# Substitutions at a nanobody interface with bacterial SUFU

A loop methionine, flanked by proline and valine, marked the site on the target, a bacterial Suppressor of fused protein (SUFU). The binder was a 119-residue nanobody. All structures and binding outcomes here came from computational prediction, and none was measured experimentally.

Target sequence: MTKPQSVDSIFWQDAEPARLQRDRKEVSEFAPHLLYQEPDPSGGGEHIHGGWIGELPLWPFDRPAPEGLKELVGTNGLTVAVMYSAAHPMVPPTIFPVSVEPTPHEETQAAWHVAPGGSLCLLQSDGGWHPEASITELLAKAAGWHIEYALMKRGAIQEMSVRGIVTDPSFDHLVAECMRGGHEVPESPGIGGSIVTN

Starting nanobody: QVQLVESGGGLVQAGGSLRLSCAASGITSGIIVMGWYRQAPGKERELVAGIRVGDGYTYYADSVKGRFTISRDNAKNTVYLQMNSLKPEDTAVYYCAAIDRNDLYNFYWGQGTQVTVSS

A model of the two together, with the target as the first chain:
Amino acid sequence: MTKPQSVDSIFWQDAEPARLQRDRKEVSEFAPHLLYQEPDPSGGGEHIHGGWIGELPLWPFDRPAPEGLKELVGTNGLTVAVMYSAAHPMVPPTIFPVSVEPTPHEETQAAWHVAPGGSLCLLQSDGGWHPEASITELLAKAAGWHIEYALMKRGAIQEMSVRGIVTDPSFDHLVAECMRGGHEVPESPGIGGSIVTN
Amino acid sequence: QVQLVESGGGLVQAGGSLRLSCAASGITSGIIVMGWYRQAPGKERELVAGIRVGDGYTYYADSVKGRFTISRDNAKNTVYLQMNSLKPEDTAVYYCAAIDRNDLYNFYWGQGTQVTVSS
């Protein structure tokens, strides 16, 4: 009995060369410190179908950055590894945080928006991924996750927002309040706990 | 842990039609995409058509748009490729492919079914 012969390398870029060109242009404009990774024709490694690695912008949202942002997360955006799927753009890329490493417990808790294995959960189940969408929409959500993760670690919120900080400014004031020290104003949304693990 | 079995290939005259079937078995609850690829002698395997399981979104290679239709059975474990207006350049081994949510980087493959279009 012979096993089906493996097809060594079928890359989505061959079927979608215009999409590759679009992704490279849009990513270079949105996140100039992400570096494109070519598909690995050997079939090994983390970027079999290509991807990106590098630093996201710290605040890529179309509104002013809140006071205290750099005190909360530092001066650099999240470093990520972006891995294209075998069927991009029908199946979206997966994004892994690199400069911030969620704990194994956080990878099992829905509140942290991290899947087992460490990838970010950036898509709402009822919103889904649309094939025509820009991957920069996912990158923006990952930049938002970075900020909400820091708020979670400091106990300013108990779970990440459903819509994400990209489109929901309700947490922006918590960034400033979290960094003001002992003068917290009680106008915060009433989320006070931290997630504690043993 | 998914097995894919194609059927429906054969010899057909140019201008004719064939319908390919692909049945998935095993642990199929994680399949998110199913589709068809083909490989002609001396050429690389190439996309023909695919369907997203969750919403039924279909996509096609430019070379087959308007002639081929991919569909999925109500049973959700079987996809079909209706091939109309066949041309000699459609001659190839046709492979069913699937992507499972637990491995977005590798296709599951069937063993292939030969389609031969005579002029």

Residues were numbered sequentially along each chain, not by an antibody scheme.

In the starting complex, the nanobody's CDR2 residues Arg52, Tyr57 and Tyr59 surrounded that methionine, target Met90. Ile32 and Val33 of CDR1 rested against target Val91. CDR3 residues Ile99, Leu104, Tyr105 and Phe107 together covered target His49, Val91 and the stretch from Met83 to Ala87, while framework side chains met target Val7, Ile10 and Ala15. Each round made substitutions in the template, meaning the best nanobody up to that point.

## Round 1: Arg52Phe

Arg52Phe in CDR2 sharply decreased predicted affinity, and the starting design remained the template. The arginine had hydrogen-bonded to the backbone of target Met90 and Trp129 while lying against Met90 and Pro131. The variant could not be placed reliably, plausibly because a phenyl ring cannot donate hydrogen bonds to backbone carbonyls.

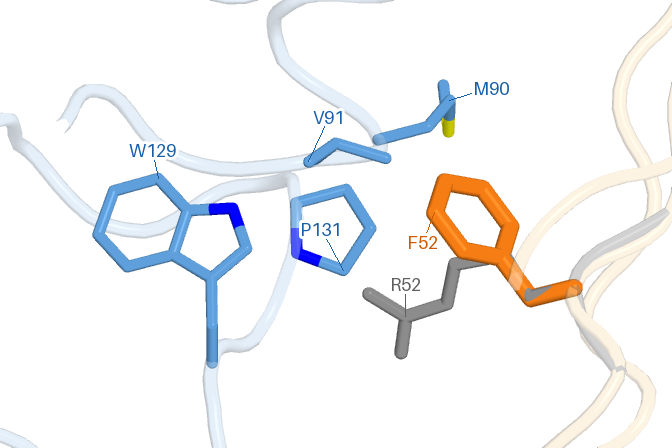
Arg52Phe overlaid on the template's pose, with the old side chain in gray, the new one in orange, and target Met90, Val91, Trp129 and Pro131 in blue. In every panel, a dashed line is a polar contact in that particular model; some don't hold up in repeat predictions, and the text doesn't count them.

## Round 2: Leu104Trp

With Leu104Trp in CDR3, the nanobody was far less likely to bind, by the model, and the substitution was dropped. Leucine had touched target Val91 and formed a main-chain hydrogen bond with the backbone of target Ala86. No dependable pose emerged with tryptophan, whose bulky indole may not have fitted where the backbones approached so closely.

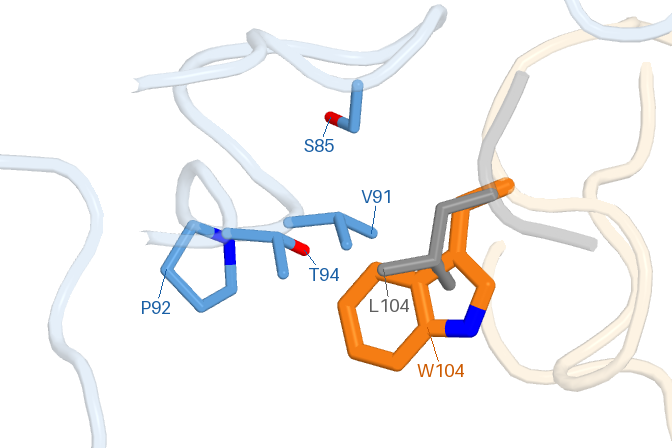
Leu104Trp with target Ser85, Val91, Pro92 and Thr94.

## Round 3: Tyr59Met and Tyr105Gln

Tyr59Met in CDR2 and Tyr105Gln in CDR3 together increased predicted affinity, and this variant became the template. Met59 kept the tyrosine's contact with target Met90 and also reached Glu16 and Pro89, while binder Val33 gained contact with Met90.

Gln105 retained the main-chain hydrogen bond to target His49 and the contact with Met83. It gave up the ring's packing against target His49, Tyr84 and Ser85, but touched Ile48 and hydrogen-bonded to the Tyr84 backbone. A flexible methionine may have followed the loop surface better, and an amide may have satisfied an exposed backbone group, but their contributions could not be separated.

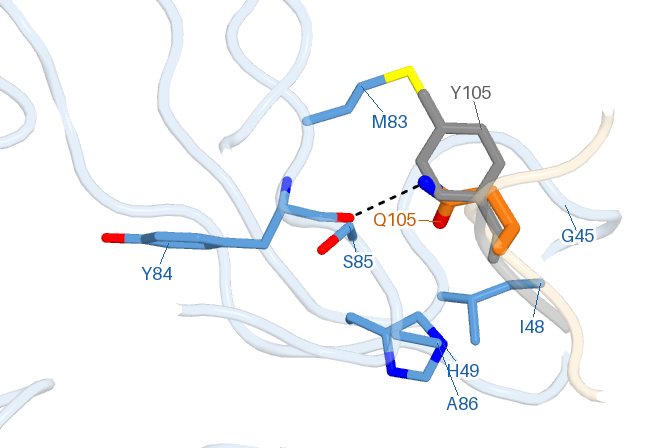
Tyr105Gln with target Ile48, His49, Met83, Tyr84 and Ser85.

## Round 4: Ile99Thr

The CDR3 variant Ile99Thr underperformed the template in silico and was not kept. Isoleucine had covered target Ala86 and Ala87, whereas threonine only grazed Ala87. Binder Tyr57 and Phe107 picked up contacts with target Met90 and Ala87, respectively, but these apparently did not offset a smaller, more polar side chain facing the alanine methyl groups.

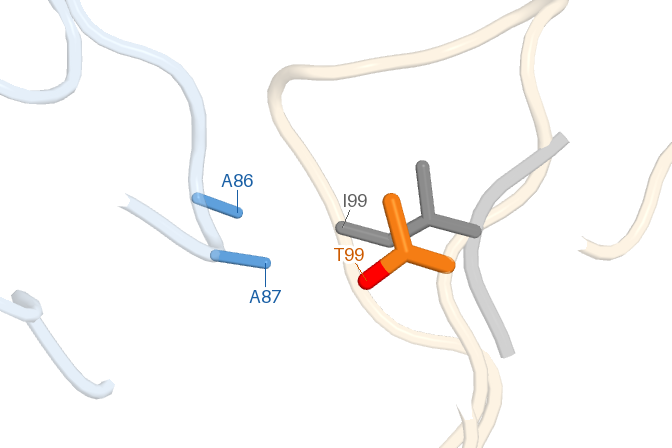
Ile99Thr beside target Ala86 and Ala87.

## Round 5: Ile32Phe and Phe107Leu

Combining Ile32Phe in CDR1 with Phe107Leu in CDR3 was predicted to be very harmful, so the template stood. Phe32 still met target Val91 and additionally reached Asp126, and Leu107 preserved the contact with target Ala86. The contacts did not explain so large a loss, nor identify the substitution responsible.

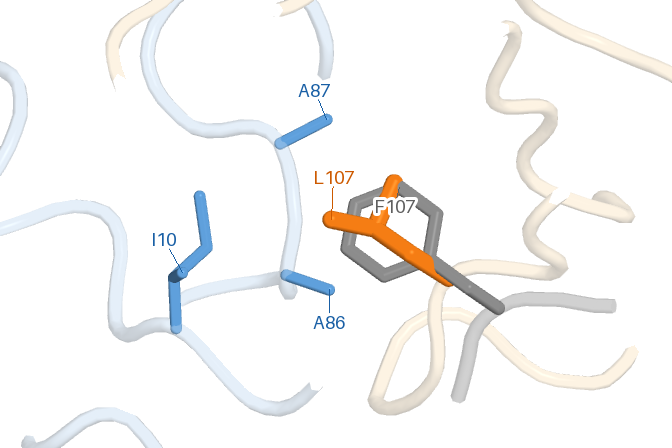
Phe107Leu with target Ile10, Ala86 and Ala87.

## Round 6: Arg52Met and Met59Leu

Predicted affinity was much lower with Arg52Met and Met59Leu, and neither was retained. In the template, Arg52 had bonded to the target backbone and Met59 had lain against target Glu16, Pro89 and Met90. The variant had no well-defined binding mode. Methionine preserves much of arginine's reach but none of its hydrogen-bond donors, a likely cause in view of round 1, although the branched Leu59 may have contributed.

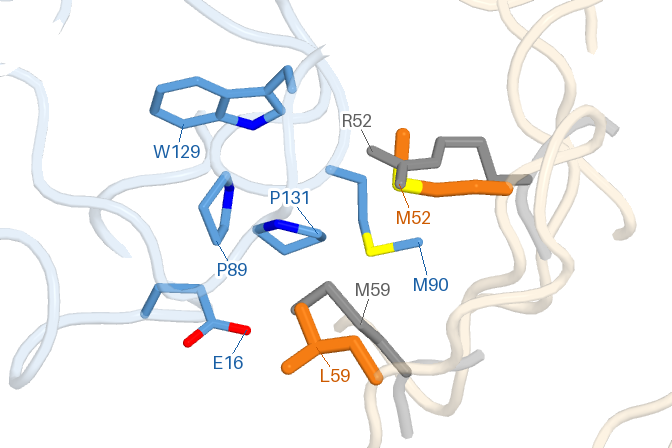
Arg52Met and Met59Leu with target Glu16, Pro89, Met90, Trp129 and Pro131.

## Round 7: Gly50Asp and Arg52Asn

The CDR2 pair Gly50Asp and Arg52Asn greatly underperformed in silico and was discarded. Gly50 had only brushed target Met90, and the variant's position was too uncertain to assign new contacts. Asparagine can donate hydrogen bonds, but was probably too short to span the backbone of target Met90 and Trp129 as arginine had. This round did not isolate the effect of the added carboxylate.

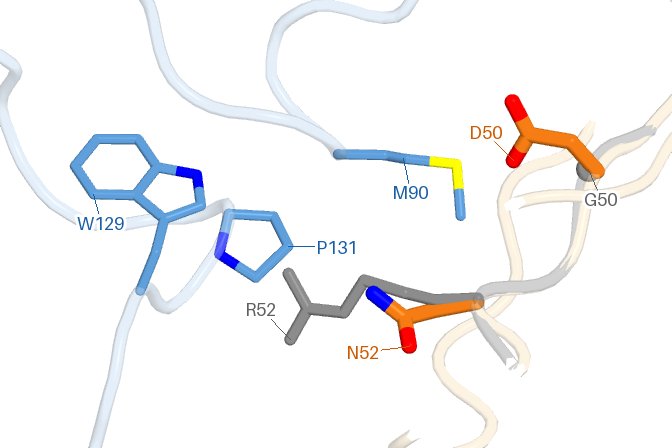
Gly50Asp and Arg52Asn overlaid on the template's pose, with target Met90, Trp129 and Pro131.

## Round 8: Arg52Lys and Tyr57Gln

Arg52Lys with Tyr57Gln caused a large decrease in predicted affinity, leaving the template unchanged. Lysine still touched target Met90 and bonded to the Trp129 backbone, but lost the Met90 hydrogen bond and the Pro131 contact. Gln57 met target Pro131, as tyrosine had, and also His130. Elsewhere, binder Ile99 lost target Ala86, while binder Val33 and Phe107 gained target Val91 and Ala87, respectively. Positive charge alone may not have replaced arginine's forked guanidinium group, though removal of the ring at position 57 could also have mattered.

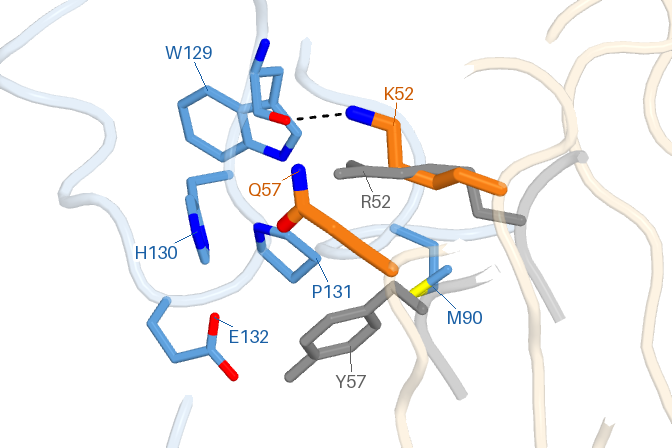
Arg52Lys and Tyr57Gln with target Met90, Trp129, His130, Pro131 and Glu132.

## Round 9: Ile32Met

Ile32Met was predicted to be harmless but offered no clear gain, so isoleucine stayed. Methionine rested on target Val91 just as isoleucine had, suggesting that either aliphatic side chain could supply this nonpolar CDR1 contact.

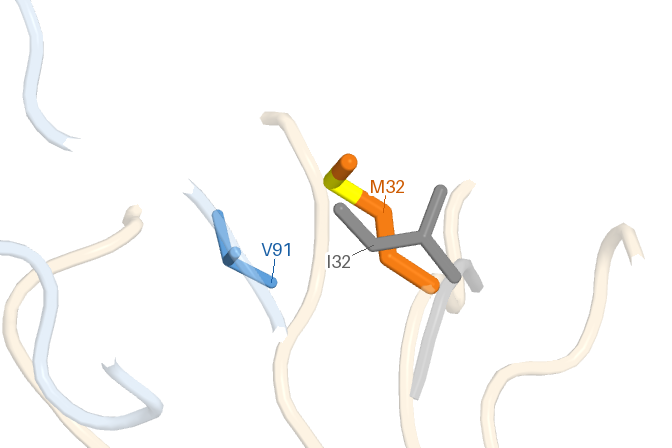
Ile32Met beside target Val91.

## Round 10: Gly50Ser and Tyr57His

Gly50Ser and Tyr57His left predicted affinity about the same and were not carried forward. Serine, like glycine, scarcely reached target Met90. Histidine kept the contact with target Pro131 and added Met90, which binder Val33 no longer touched. A smaller aromatic ring appeared adequate against the proline, at least in this pairing.

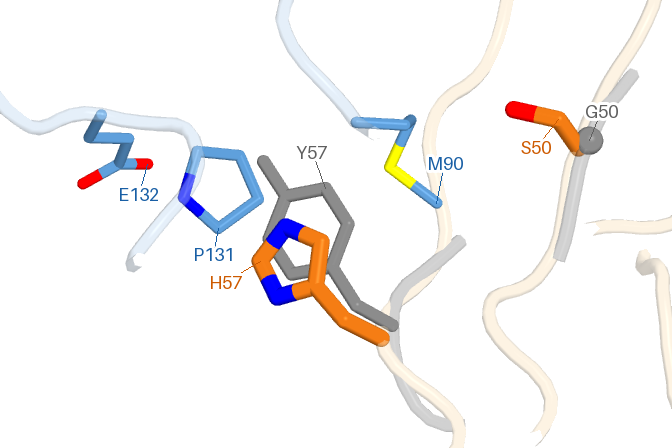
Gly50Ser and Tyr57His with target Met90, Pro131 and Glu132.

## Round 11: Ile99Leu

The CDR3 variant Ile99Leu outperformed the template in silico and replaced it. The side chain moved its contact from target Ala86 and Ala87 to Val91, and binder Phe107 extended over Ala87. Because leucine and isoleucine match in size and differ in branching, the gain probably came from shape, with leucine reaching the valine while the phenyl ring covered the alanines.

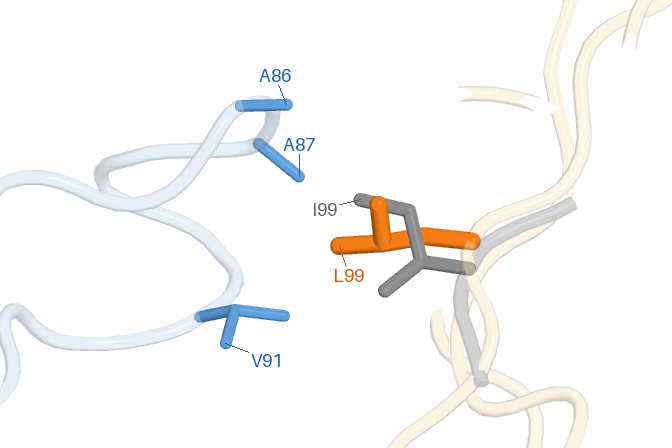
Ile99Leu with target Ala86, Ala87 and Val91.

## Round 12: Phe107Thr

Phe107Thr made the nanobody less likely to bind, by the model, and was rejected. Where the ring had covered target Ala86 and Ala87, threonine made only marginal contact with Ala86. Binder Arg45 and Gln105 also lost packing against target Val7 and His49, respectively, and binder Met59 exchanged target Pro89 for Glu16. The small polar residue probably left the alanine patch poorly covered.

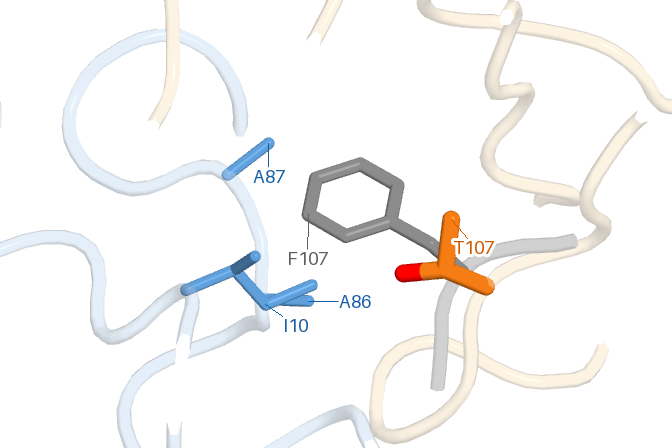
Phe107Thr with target Ile10, Ala86 and Ala87.

## Round 13: Leu99Phe

Predicted affinity decreased steeply with Leu99Phe, and the template kept leucine. Phenylalanine touched target Ala86 and Ala87 in addition to Val91, but binder Leu104 lost its own contact with Val91. The ring may have crowded this CDR3 neighbor, so that wider contact at one position came at the expense of the loop's fit.

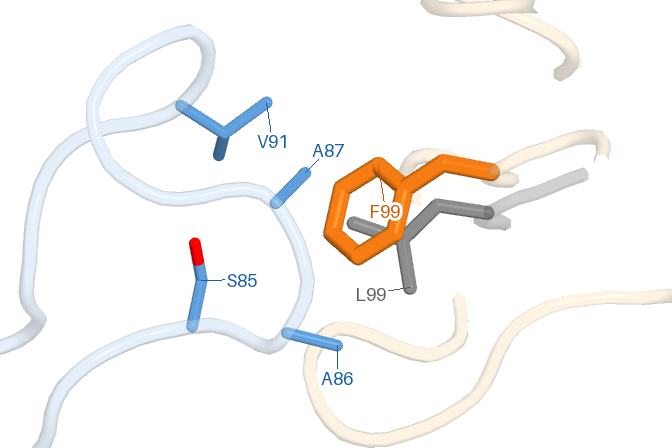
Leu99Phe with target Ser85, Ala86, Ala87 and Val91.

## Round 14: Met59Tyr and Gln105Tyr

Met59Tyr and Gln105Tyr, which restored the starting tyrosines, gave lower predicted affinity and were not adopted. Tyr59 touched and hydrogen-bonded to target Glu16 but abandoned Pro89 and Met90. Tyr105 kept the main-chain bond to target His49 and added packing against Ile48 and Ser85, yet lacked the bond to the Tyr84 backbone. Binder Arg45 also lost target Val7. The result agreed with round 3, again without separating the two positions.

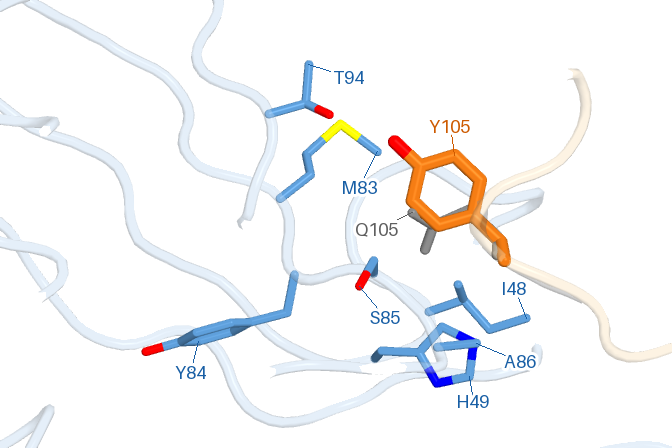
Gln105Tyr with target Ile48, His49, Met83, Tyr84 and Ser85.

## Round 15: Gly50Asp

Gly50Asp alone performed on a par with the template in silico, and glycine was retained. Aspartate settled against target Met90, which glycine had hardly reached, while binder Phe107 lost target Ala87. This tolerance pointed to Arg52Asn as the main cause of the loss in round 7, although the templates differed at position 99.

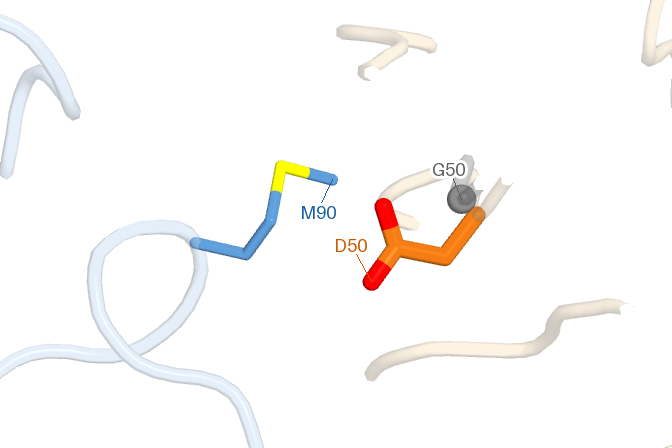
Gly50Asp beside target Met90.

## Round 16: Tyr57Asp and Met59Phe

Together, Tyr57Asp and Met59Phe were predicted to be strongly harmful, and both were dropped. Tyrosine had lain against target Pro131, whereas aspartate only skimmed His130 and Pro131, and binder Arg52 lost its contact with that proline too. Phe59 kept target Pro89 and Met90 and added Glu16 and Pro131. A short carboxylate near target Glu132 may have been unfavorable, or the new ring may have disturbed the arginine.

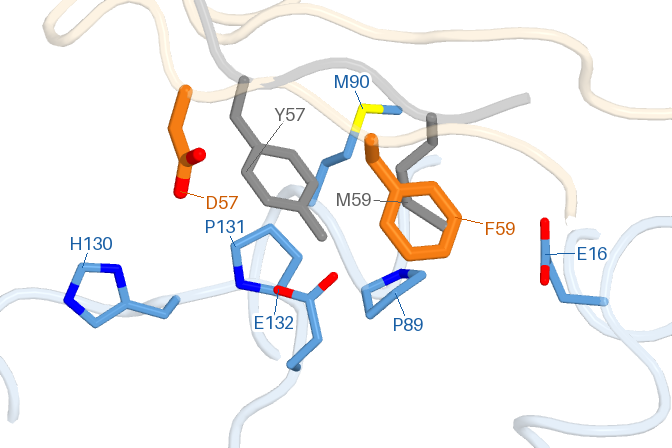
Tyr57Asp and Met59Phe with target Glu16, Pro89, Met90, His130, Pro131 and Glu132.

## Round 17: Leu99Ile and Leu104Gly

The variant carrying Leu99Ile and Leu104Gly had much lower predicted affinity and was set aside. Ile99 returned from target Val91 to Ala86 and Ala87. Gly104 made no persistent contact, losing the Val91 packing and the backbone bond to target Ala86. The nanobody shifted on the target, and its Gln105 no longer bonded to target Tyr84. Undoing round 11 presumably accounted for part of the loss, and a flexible glycine may have loosened CDR3 further.

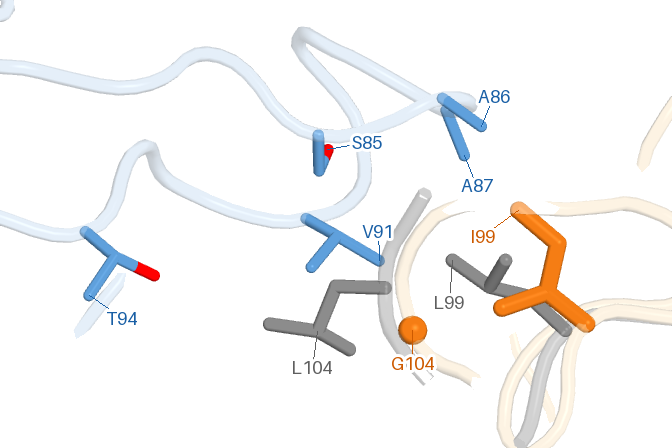
Leu99Ile and Leu104Gly with target Ser85, Ala86, Ala87, Val91 and Thr94.

## Round 18: Gln105His and Phe107Ile

Gln105His with Phe107Ile left the nanobody much less likely to bind, by the model, and the template was kept. Histidine maintained the main-chain bond and packing with target His49 and touched Ile48, but lost Met83 and the bond to the Tyr84 backbone. Ile107 reached target Ala86 but not Ala87. The missing amide interaction, the reduced cover of the alanines, or both could have been responsible.

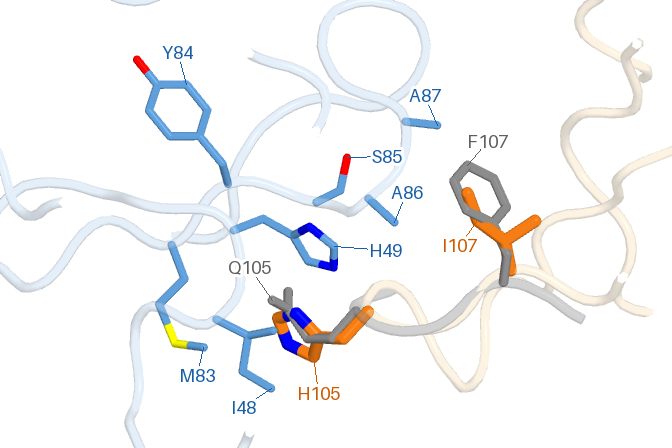
Gln105His and Phe107Ile with target Ile48, His49, Met83, Tyr84, Ala86 and Ala87.

## The final design and the target's preferences

The best design was the template from round 11, carrying Tyr59Met, Ile99Leu and Tyr105Gln. Its predicted affinity was higher than that of the starting nanobody, and its interface was modelled with confidence.

Final nanobody: QVQLVESGGGLVQAGGSLRLSCAASGITSGIIVMGWYRQAPGKERELVAGIRVGDGYTMYADSVKGRFTISRDNAKNTVYLQMNSLKPEDTAVYYCAALDRNDLQNFYWGQGTQVTVSS

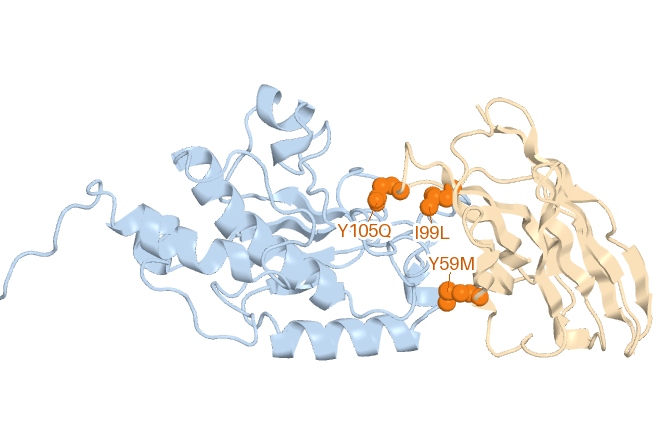
The whole final complex, with the target in pale blue, the nanobody in pale orange, and its Met59, Leu99 and Gln105 side chains as orange spheres.

The predictions favored hydrogen bonds to the target backbone, surrounded by closely fitted nonpolar side chains. In CDR2, this meant arginine at position 52, bridging target Met90 and Trp129. Every variant lacking it fared far worse, although only phenylalanine was tested alone. Beside it, an aromatic ring at position 57 appeared to suit target Pro131. Methionine at 59, against target Pro89 and Met90, and glutamine at 105, bonded to the target Tyr84 backbone, were preferred as a pair over tyrosines.

In CDR3, the predictions favored leucines at 99 and 104 against target Val91, with the main chain of 104 bonded to target Ala86, and phenylalanine at 107 over target Ala86 and Ala87. Position 32 tolerated methionine, and position 50 accepted aspartate or, alongside His57, serine. Framework residues Tyr37, Arg45, Leu47 and Trp109 contacted the target's N-terminal region but were never varied.

The changes to avoid, by these predictions, were replacing Arg52, placing bulky rings at 99 or 104, and putting small polar threonine at 99 or 107. Glycine at 104, nonaromatic residues at 57 and aliphatic residues at 107 were also suspect, though each was tested only alongside another substitution.